User: The target is the nickel-binding C-terminal domain of a bacterial NikR transcription factor: MSKRVGFVGIIIEDRKKAAHAVNEILSEHAEIIVARVGLPYRERGCSVITLIVDATTDELGALTGRLGALDGVTVKSGLTKQSPS

The starting antibody Fv is: VH: QVQLVQSGAEVKKPGASVKVSCKASGYTFTDHRMNWVRQATGQGLEWMGWMLPNIGFAGYAQKFQGRVTMTRNTSISTAYMELSSLRSEDTAVYYCARLGVYPLEKNPSRSGVWGQGTTVTVSS VL: QSVLTQPPSVSAAPGQKVTISCSGSSSNIGINTVYWYQQLPGTAPKLLIYSNSKRLSGIPDRFSGSKSGTSATLGITGLQTGDEADYYCGTTDLTGIKRRVFGGGTKLTVL

This is the structural model for those sequences.
Amino acid sequence: MSKRVGFVGIIIEDRKKAAHAVNEILSEHAEIIVARVGLPYRERGCSVITLIVDATTDELGALTGRLGALDGVTVKSGLTKQSPS
Amino acid sequence: QVQLVQSGAEVKKPGASVKVSCKASGYTFTDHRMNWVRQATGQGLEWMGWMLPNIGFAGYAQKFQGRVTMTRNTSISTAYMELSSLRSEDTAVYYCARLGVYPLEKNPSRSGVWGQGTTVTVSS
Amino acid sequence: QSVLTQPPSVSAAPGQKVTISCSGSSSNIGINTVYWYQQLPGTAPKLLIYSNSKRLSGIPDRFSGSKSGTSATLGITGLQTGDEADYYCGTTDLTGIKRRVFGGGTKLTVL
């Protein structure tokens, strides 16, 4: 499986207090993360994290599966098309 | 049996450039981020940047932005680090390294591998 | 000034225990795992501990790691003269583009 560049969007509902669990998961998957931007969006009662990743489909699936299992966390992701190496 | 083998020692004058190579073996070169770290004599480790071999994208430490270029040739599984406008304070041992353990790695001992180091001496 | 703070040196007798601290911040150790590297004299560093506390295969269990808040600790029990080396903590800083950060290193002397 080749690595592919992609993105992960994470929305964390403030009142569910999942941010610590999200950060723990991200720290365990840090090697596939290229960049991270966070925005606390108090007007909407949530926080947004956007990641750039370089990952196989299995590595991305492991990350997004763990994040999506958290109560109050919404995850969207995508990978670019890549040539075989 | 993961190995990173670096090019030999270099002696340079101030203002010159140096290009260090790092040949990888024992793994799929394009699957793992390559880091460059340097160490001046008697000093600590200083991270310079990383490069993604699959696409050639690199991220540099702010201190080296504008002077460092990290590249690769995937057909020979080789990474390169070029540092320009050399100064005496750039005298150091330069390492290529896989610094972390990827998720889903079945054998973590294949991670955390460093090259043997390349001594670069900058003197007038 | 290194981003992560380690004591410059520690020492203990053979058979004793030593701990090496590593202090960081909420943007690095606080949200990222800690790695520990051993650098024997004249050699490249090697990875001992990853994911805060996991040893690589072949690393004796007398080496241990832990993390609490924004600090991490490497513990070495049953000290041997062959443990004399420089020890570095490292982690990731994910504010923006991913960066690696290291501690300043700790020289361990076994008396």

Where do they meet?

Reply: The site spans the target's helical stretches around Ser27, Glu31 and Glu59, strand residues Val34 to Arg36 and Asp54, and Lys3 near the N-terminus. Binder residues carry H: or L: for heavy or light chain, and target residues have no prefix. Numbering is sequential along each chain. All structures and binding changes here are computed, not measured.

User: What does H:N54Y+L:T33L do?

Reply: Computed binding is about level with the template, meaning the best design so far, so the starting design stays. H:Asn54 hydrogen-bonds to Asp54, whereas tyrosine only grazes Lys3 and Ser83. L:Leu33 rests against Ser27 as threonine does, and H:Leu104 loses Ala62.

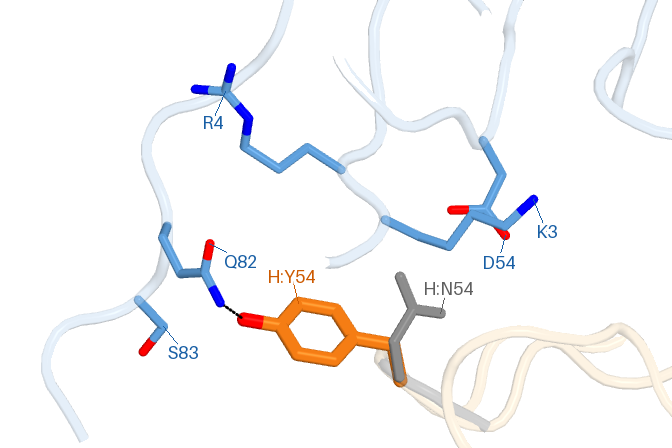
H:N54Y near Lys3, Asp54 and Ser83, with the old side chain gray, the new one orange and the target blue. Only one of the repeated predictions is pictured each time, with dashes for its possible hydrogen bonds; the discussion ignores those that don't recur across predictions.

User: And H:L52D+H:N54M?

Reply: This is a far poorer predicted binder, with no reliable pose. In the template both positions contact Asp54. Aspartate may repel that carboxylate, and methionine cannot donate asparagine's hydrogen bond.

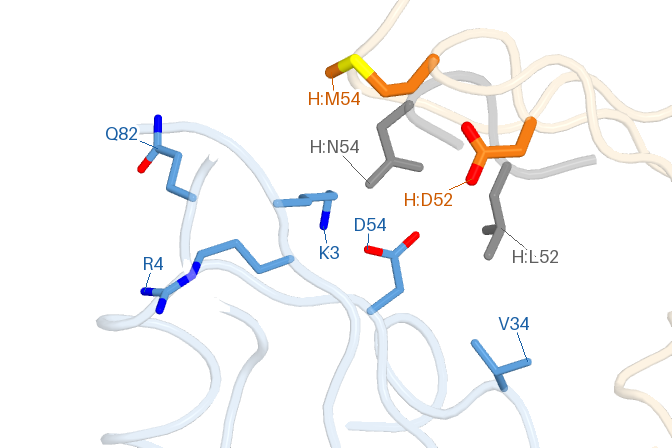
H:L52D+H:N54M with Lys3, Val34 and Asp54.

User: What about H:L52H+H:N54Y+H:Y102L?

Reply: Computed binding goes down sharply. The changes replace two partners of Asp54 and the ring lying against Lys3, Glu31 and Ile32. The new arrangement is too uncertain to show which loss matters.

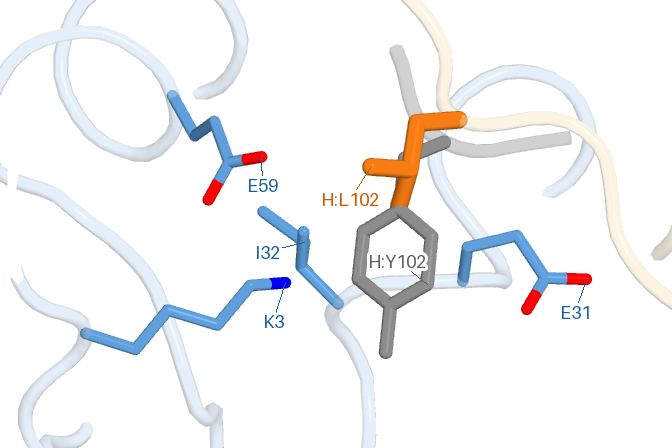
H:Y102L among Lys3, Glu31, Ile32 and Glu59.

User: How does H:N54Y+H:Y102S fare?

Reply: It is much less likely to bind, by the model, and cannot be placed with confidence. Serine is probably too small to cover the surface under H:Tyr102, though the asparagine that bonds to Asp54 is gone too.

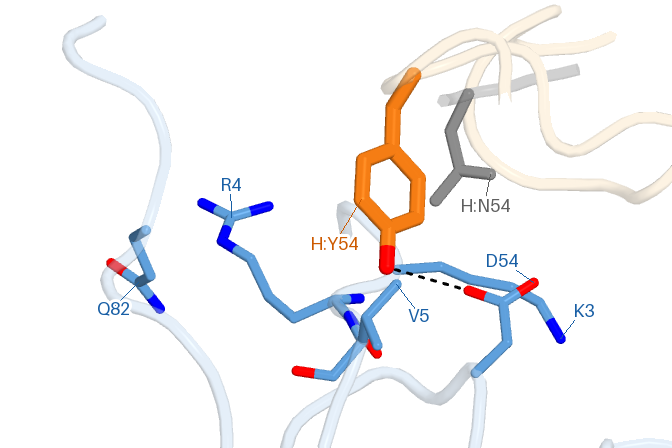
H:N54Y beside Lys3, Val5 and Asp54.

User: What happens with H:L52V+H:G100T+H:Y102F?

Reply: The set is predicted to weaken binding greatly. No dependable pose emerges, so reasons are tentative: valine has less reach toward Asp54, threonine adds bulk where glycine skims Glu31, and phenylalanine lacks a hydroxyl for its charged surroundings.

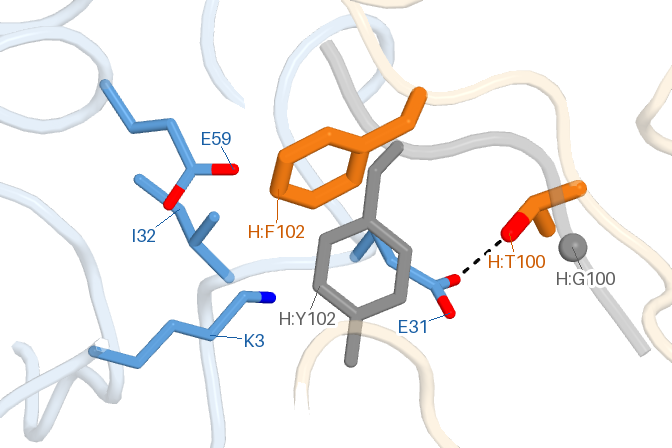
H:G100T+H:Y102F near Glu31, Ile32 and Glu59.

User: And H:N54Y+H:I55V+L:K98I?

Reply: This is a better predicted binder and becomes the template. L:Lys98 forms a salt bridge with Glu31 and a hydrogen bond to the Ala30 backbone. Isoleucine gives up both, keeps the backbone bond to Val34, and extends its packing to Ile33 and Ala35, a nonpolar stretch that plausibly suits it.

H:Tyr54 trades the Asp54 bond for contact with Ser2 and Lys3, while the shorter H:Val55 leaves Val5 and just brushes Asp54. Elsewhere H:Tyr102 reaches Glu59, and L:Thr33 gains hydrogen bonds to Ser27. No single change can take the credit.

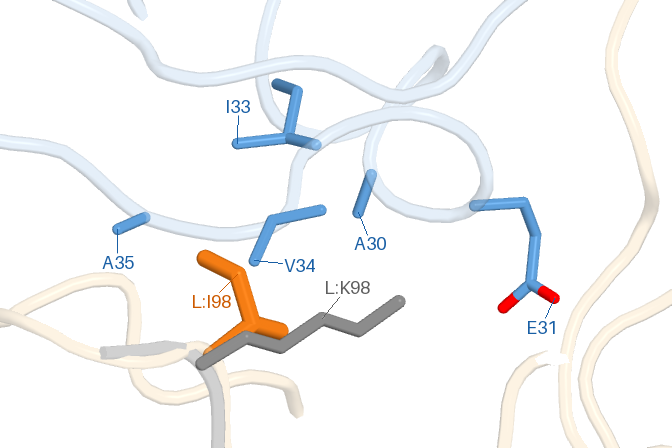
L:K98I with Ala30, Glu31, Ile33, Val34 and Ala35.

User: What does H:V55N+H:V101A do from there?

Reply: It is far inferior by the score and yields no trustworthy pose. H:Val55 only brushes Asp54, and H:Val101 only brushes Glu28 and Glu31, so the contacts do not explain so large a drop.

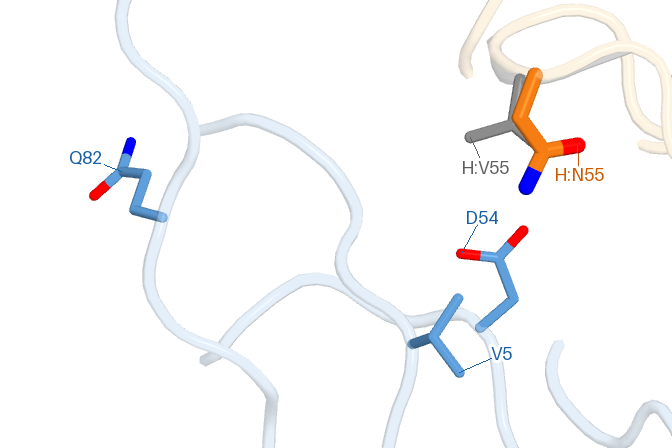
H:V55N near Val5, Asp54 and Gln82.

User: How about H:Y102S+L:T33K+L:T92V?

Reply: Computed binding goes down. L:Lys33 gains salt bridges to Glu24 and Glu28, but L:Asn52 and L:Ser51 lose their hydrogen bonds to those residues. L:Val92 makes fuller contact with Ala30. H:Tyr102 bonds to the Glu31 backbone and covers Glu31, Ile32 and Glu59, whereas serine hardly reaches Glu31. That loss may outweigh the new charge pairs.

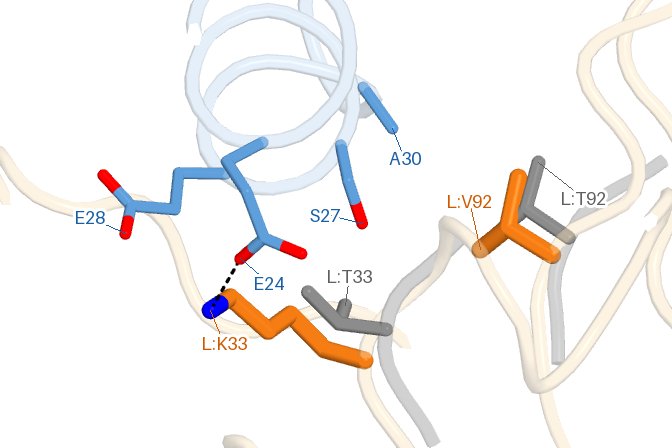
L:T33K+L:T92V with Glu24, Ser27, Glu28 and Ala30.

User: And H:Y54R+L:T92S+L:G96E?

Reply: The result is a poorer predicted binder. H:Arg54 bonds to the Lys3 backbone but loses Ser2, and its positive charge may sit badly beside a lysine. L:Ser92 still only skims Ala30, and L:Glu96 keeps the backbone bond to Arg36. H:Tyr102 loses Glu59, and the light chain's bonds to Glu24 and Glu28 disappear.

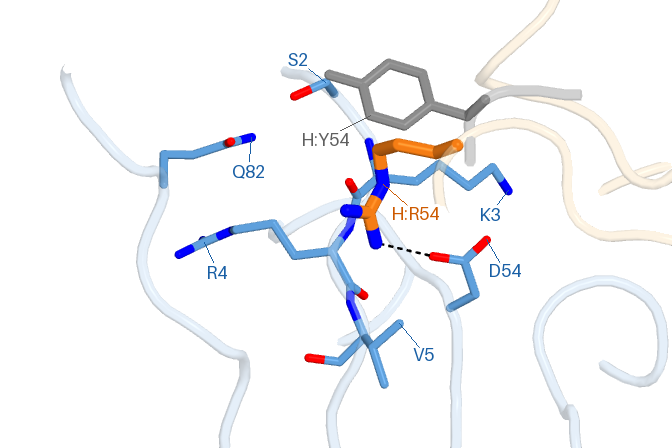
H:Y54R beside Ser2, Lys3 and Asp54.

User: What comes of H:L52I+H:F57Y+H:L104V?

Reply: By the model, it is far less likely to bind. H:Ile52 still meets Asp54, H:Tyr57 still meets Val34, and H:Gly100 gains a backbone bond to Glu31. The visible loss is at H:Leu104, which lies across Asp58, Glu59 and Ala62, while valine scarcely reaches the latter two. Shorter reach is a plausible cause, though not an isolated one.

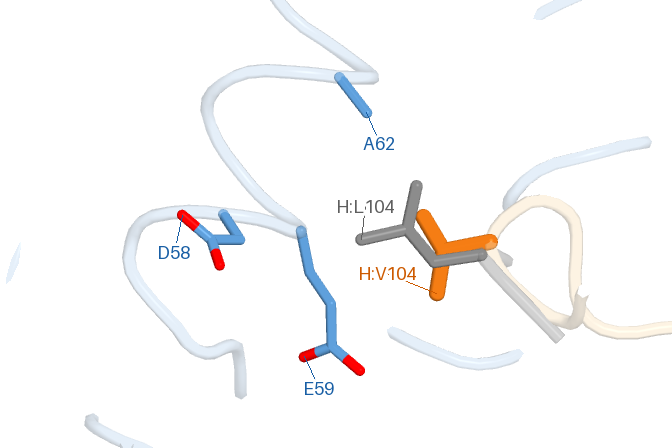
H:L104V facing Asp58, Glu59 and Ala62.

User: What about H:R33V+H:Y102F+L:T92Y?

Reply: Computed binding goes down steeply, and the placement is unresolved. Valine cannot reproduce the hydrogen bonds from H:Arg33 to the Glu31 and Ile33 backbone, and phenylalanine has no hydroxyl to offer Glu31. L:Tyr92 may also crowd Ala30.

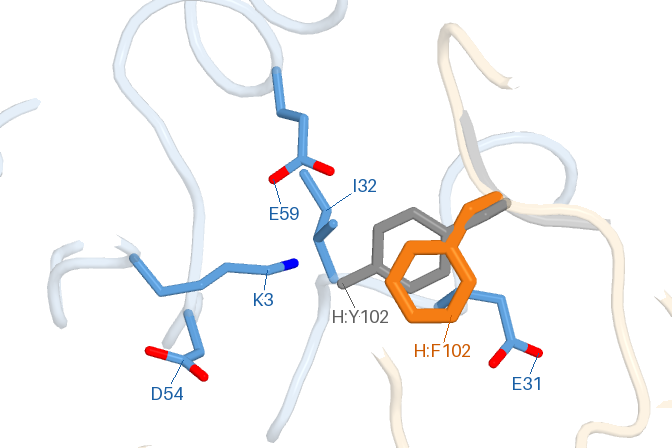
H:Y102F with Lys3, Glu31, Ile32 and Glu59.

User: And H:Y54V+H:Y102F+L:G96R?

Reply: This is a much poorer predicted binder, again without a credible pose. It removes the ring against Ser2 and Lys3 and the hydroxyl of H:Tyr102. It also puts arginine where L:Gly96 bonds to Arg36, possibly causing repulsion.

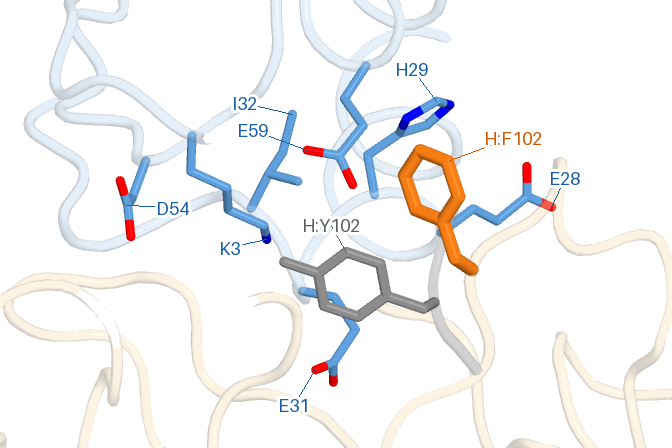
H:Y102F near His29, Glu31, Ile32 and Glu59.

User: How does H:Y54E+H:Y102K+L:L94Y compare?

Reply: It is inferior by the score. H:Lys102 pairs with Glu59 but loses Ile32 and the Glu31 backbone bond, and its closeness to Lys3 probably costs something. H:Glu54 keeps Lys3 but not Ser2, and L:Tyr94 meets Arg36 as leucine does. The H:Leu104 contact with Ala62 goes, as do the light chain's bonds to Glu24 and Glu28.

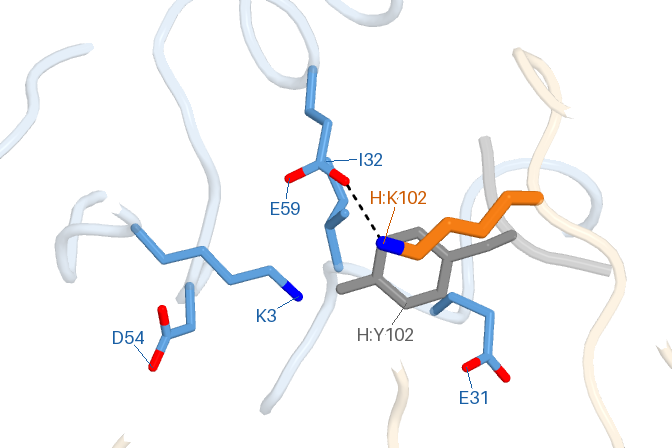
H:Y102K among Lys3, Glu31 and Glu59.

User: What does H:V101I+L:T33L+L:T92V do?

Reply: It is predicted to strengthen binding and becomes the template. L:Leu33 gives up threonine's side-chain bond to Ser27, keeps the backbone one, and spreads onto Glu28. H:Ile101 stays in light contact with Glu28 and Glu31, as does L:Val92 with Ala30. Added nonpolar surface may help, but L:T33L also appears in the level first round, so the credit belongs to the set. The Ala62 contact and the bonds to Glu24 and Glu28 vanish here too, which suggests they are dispensable.

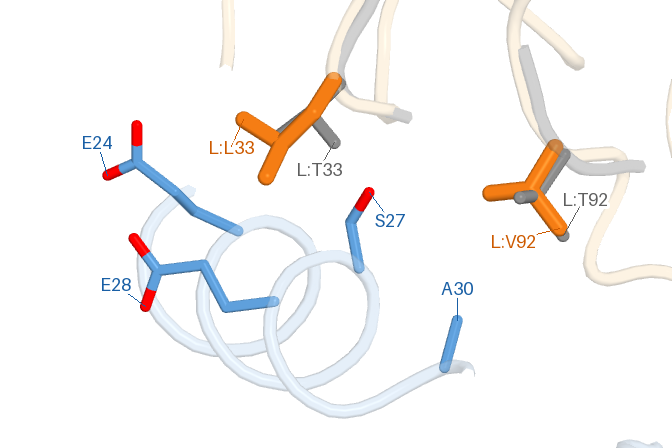
L:T33L+L:T92V beside Ser27, Glu28 and Ala30.

User: And H:Y54L+H:F57I+L:N32Y?

Reply: These changes are predicted to weaken binding. H:Leu54 holds Lys3 but loses Ser2, and H:Ile57 loses phenylalanine's faint touch on Val34. L:Tyr32 exchanges contact with Ser27 for a hydrogen bond to Arg36, while L:Ile31 leaves Asn23. The new bond apparently does not repay the lost packing.

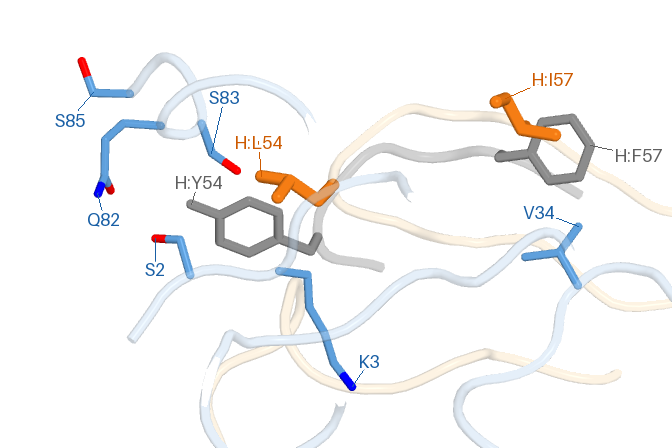
H:Y54L+H:F57I with Ser2, Lys3 and Val34.

User: What about L:I29D+L:V34I?

Reply: Computed binding goes up, making this the template. Neither position has a lasting target contact before or after. L:Asn32 takes over Asn23 from L:Ile31, H:Asp31 gains a backbone bond to Lys3, and L:Ile98 loses Ala35. An indirect effect on loop shape is possible, but the contacts do not settle it.

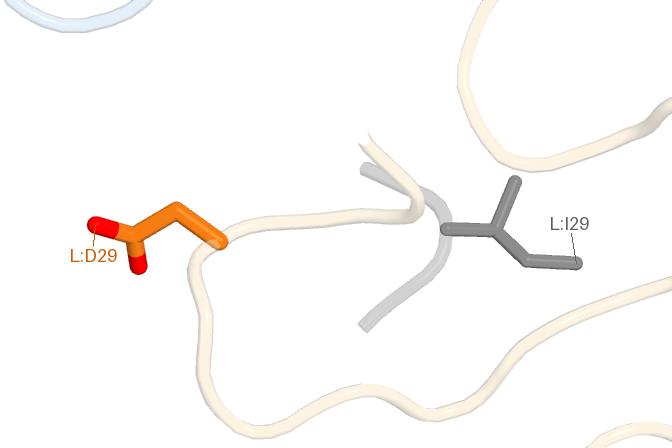
L:I29D, with the old binder laid onto the new pose and no target residue near enough to draw.

User: Which design is best overall?

Reply: That last template, a far better predicted binder than the start, with a confidently modelled interface. It carries H:N54Y+H:I55V+H:V101I+L:I29D+L:T33L+L:V34I+L:T92V+L:K98I.

Its sequence is: VH: QVQLVQSGAEVKKPGASVKVSCKASGYTFTDHRMNWVRQATGQGLEWMGWMLPYVGFAGYAQKFQGRVTMTRNTSISTAYMELSSLRSEDTAVYYCARLGIYPLEKNPSRSGVWGQGTTVTVSS VL: QSVLTQPPSVSAAPGQKVTISCSGSSSNDGINLIYWYQQLPGTAPKLLIYSNSKRLSGIPDRFSGSKSGTSATLGITGLQTGDEADYYCGTVDLTGIIRRVFGGGTKLTVL

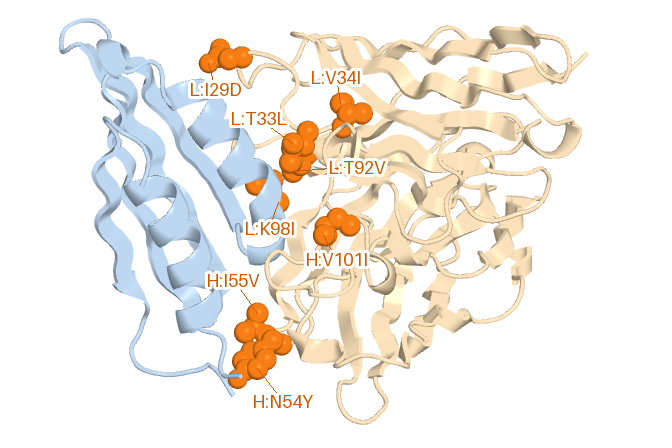
The final complex, with the target pale blue, the binder pale orange and side chains that differ from the start as orange spheres.

User: What does this target want from a binder?

Reply: Every round combines changes, so preferences at single positions are inferences. On the heavy chain, the predictions favor H:Tyr102, whose ring and hydroxyl suit the Glu31 to Glu59 region, and leucine at both H:Leu52, against Asp54, and H:Leu104, against Asp58 and Glu59. H:Arg33 donates hydrogen bonds to the target backbone, while aromatic H:Trp50 and H:Phe57 cover Val34 and H:Tyr54 covers Ser2 and Lys3.

On the light chain, they favor nonpolar side chains: L:Ile98 on Ile33 and Val34, L:Leu33 on Ser27 and Glu28, and L:Val92 on Ala30. These accompany backbone pairing of L:Gly96 with Arg36 and L:Ile98 with Val34, and a salt bridge from L:Arg100 to Glu31.

The predictions disfavor sets that replace H:Tyr102 or H:Leu52, even conservatively, that shorten H:Arg33 or H:Leu104, or that add positive charge near Lys3 or Arg36. They also disfavor giving up broad packing in exchange for new salt bridges.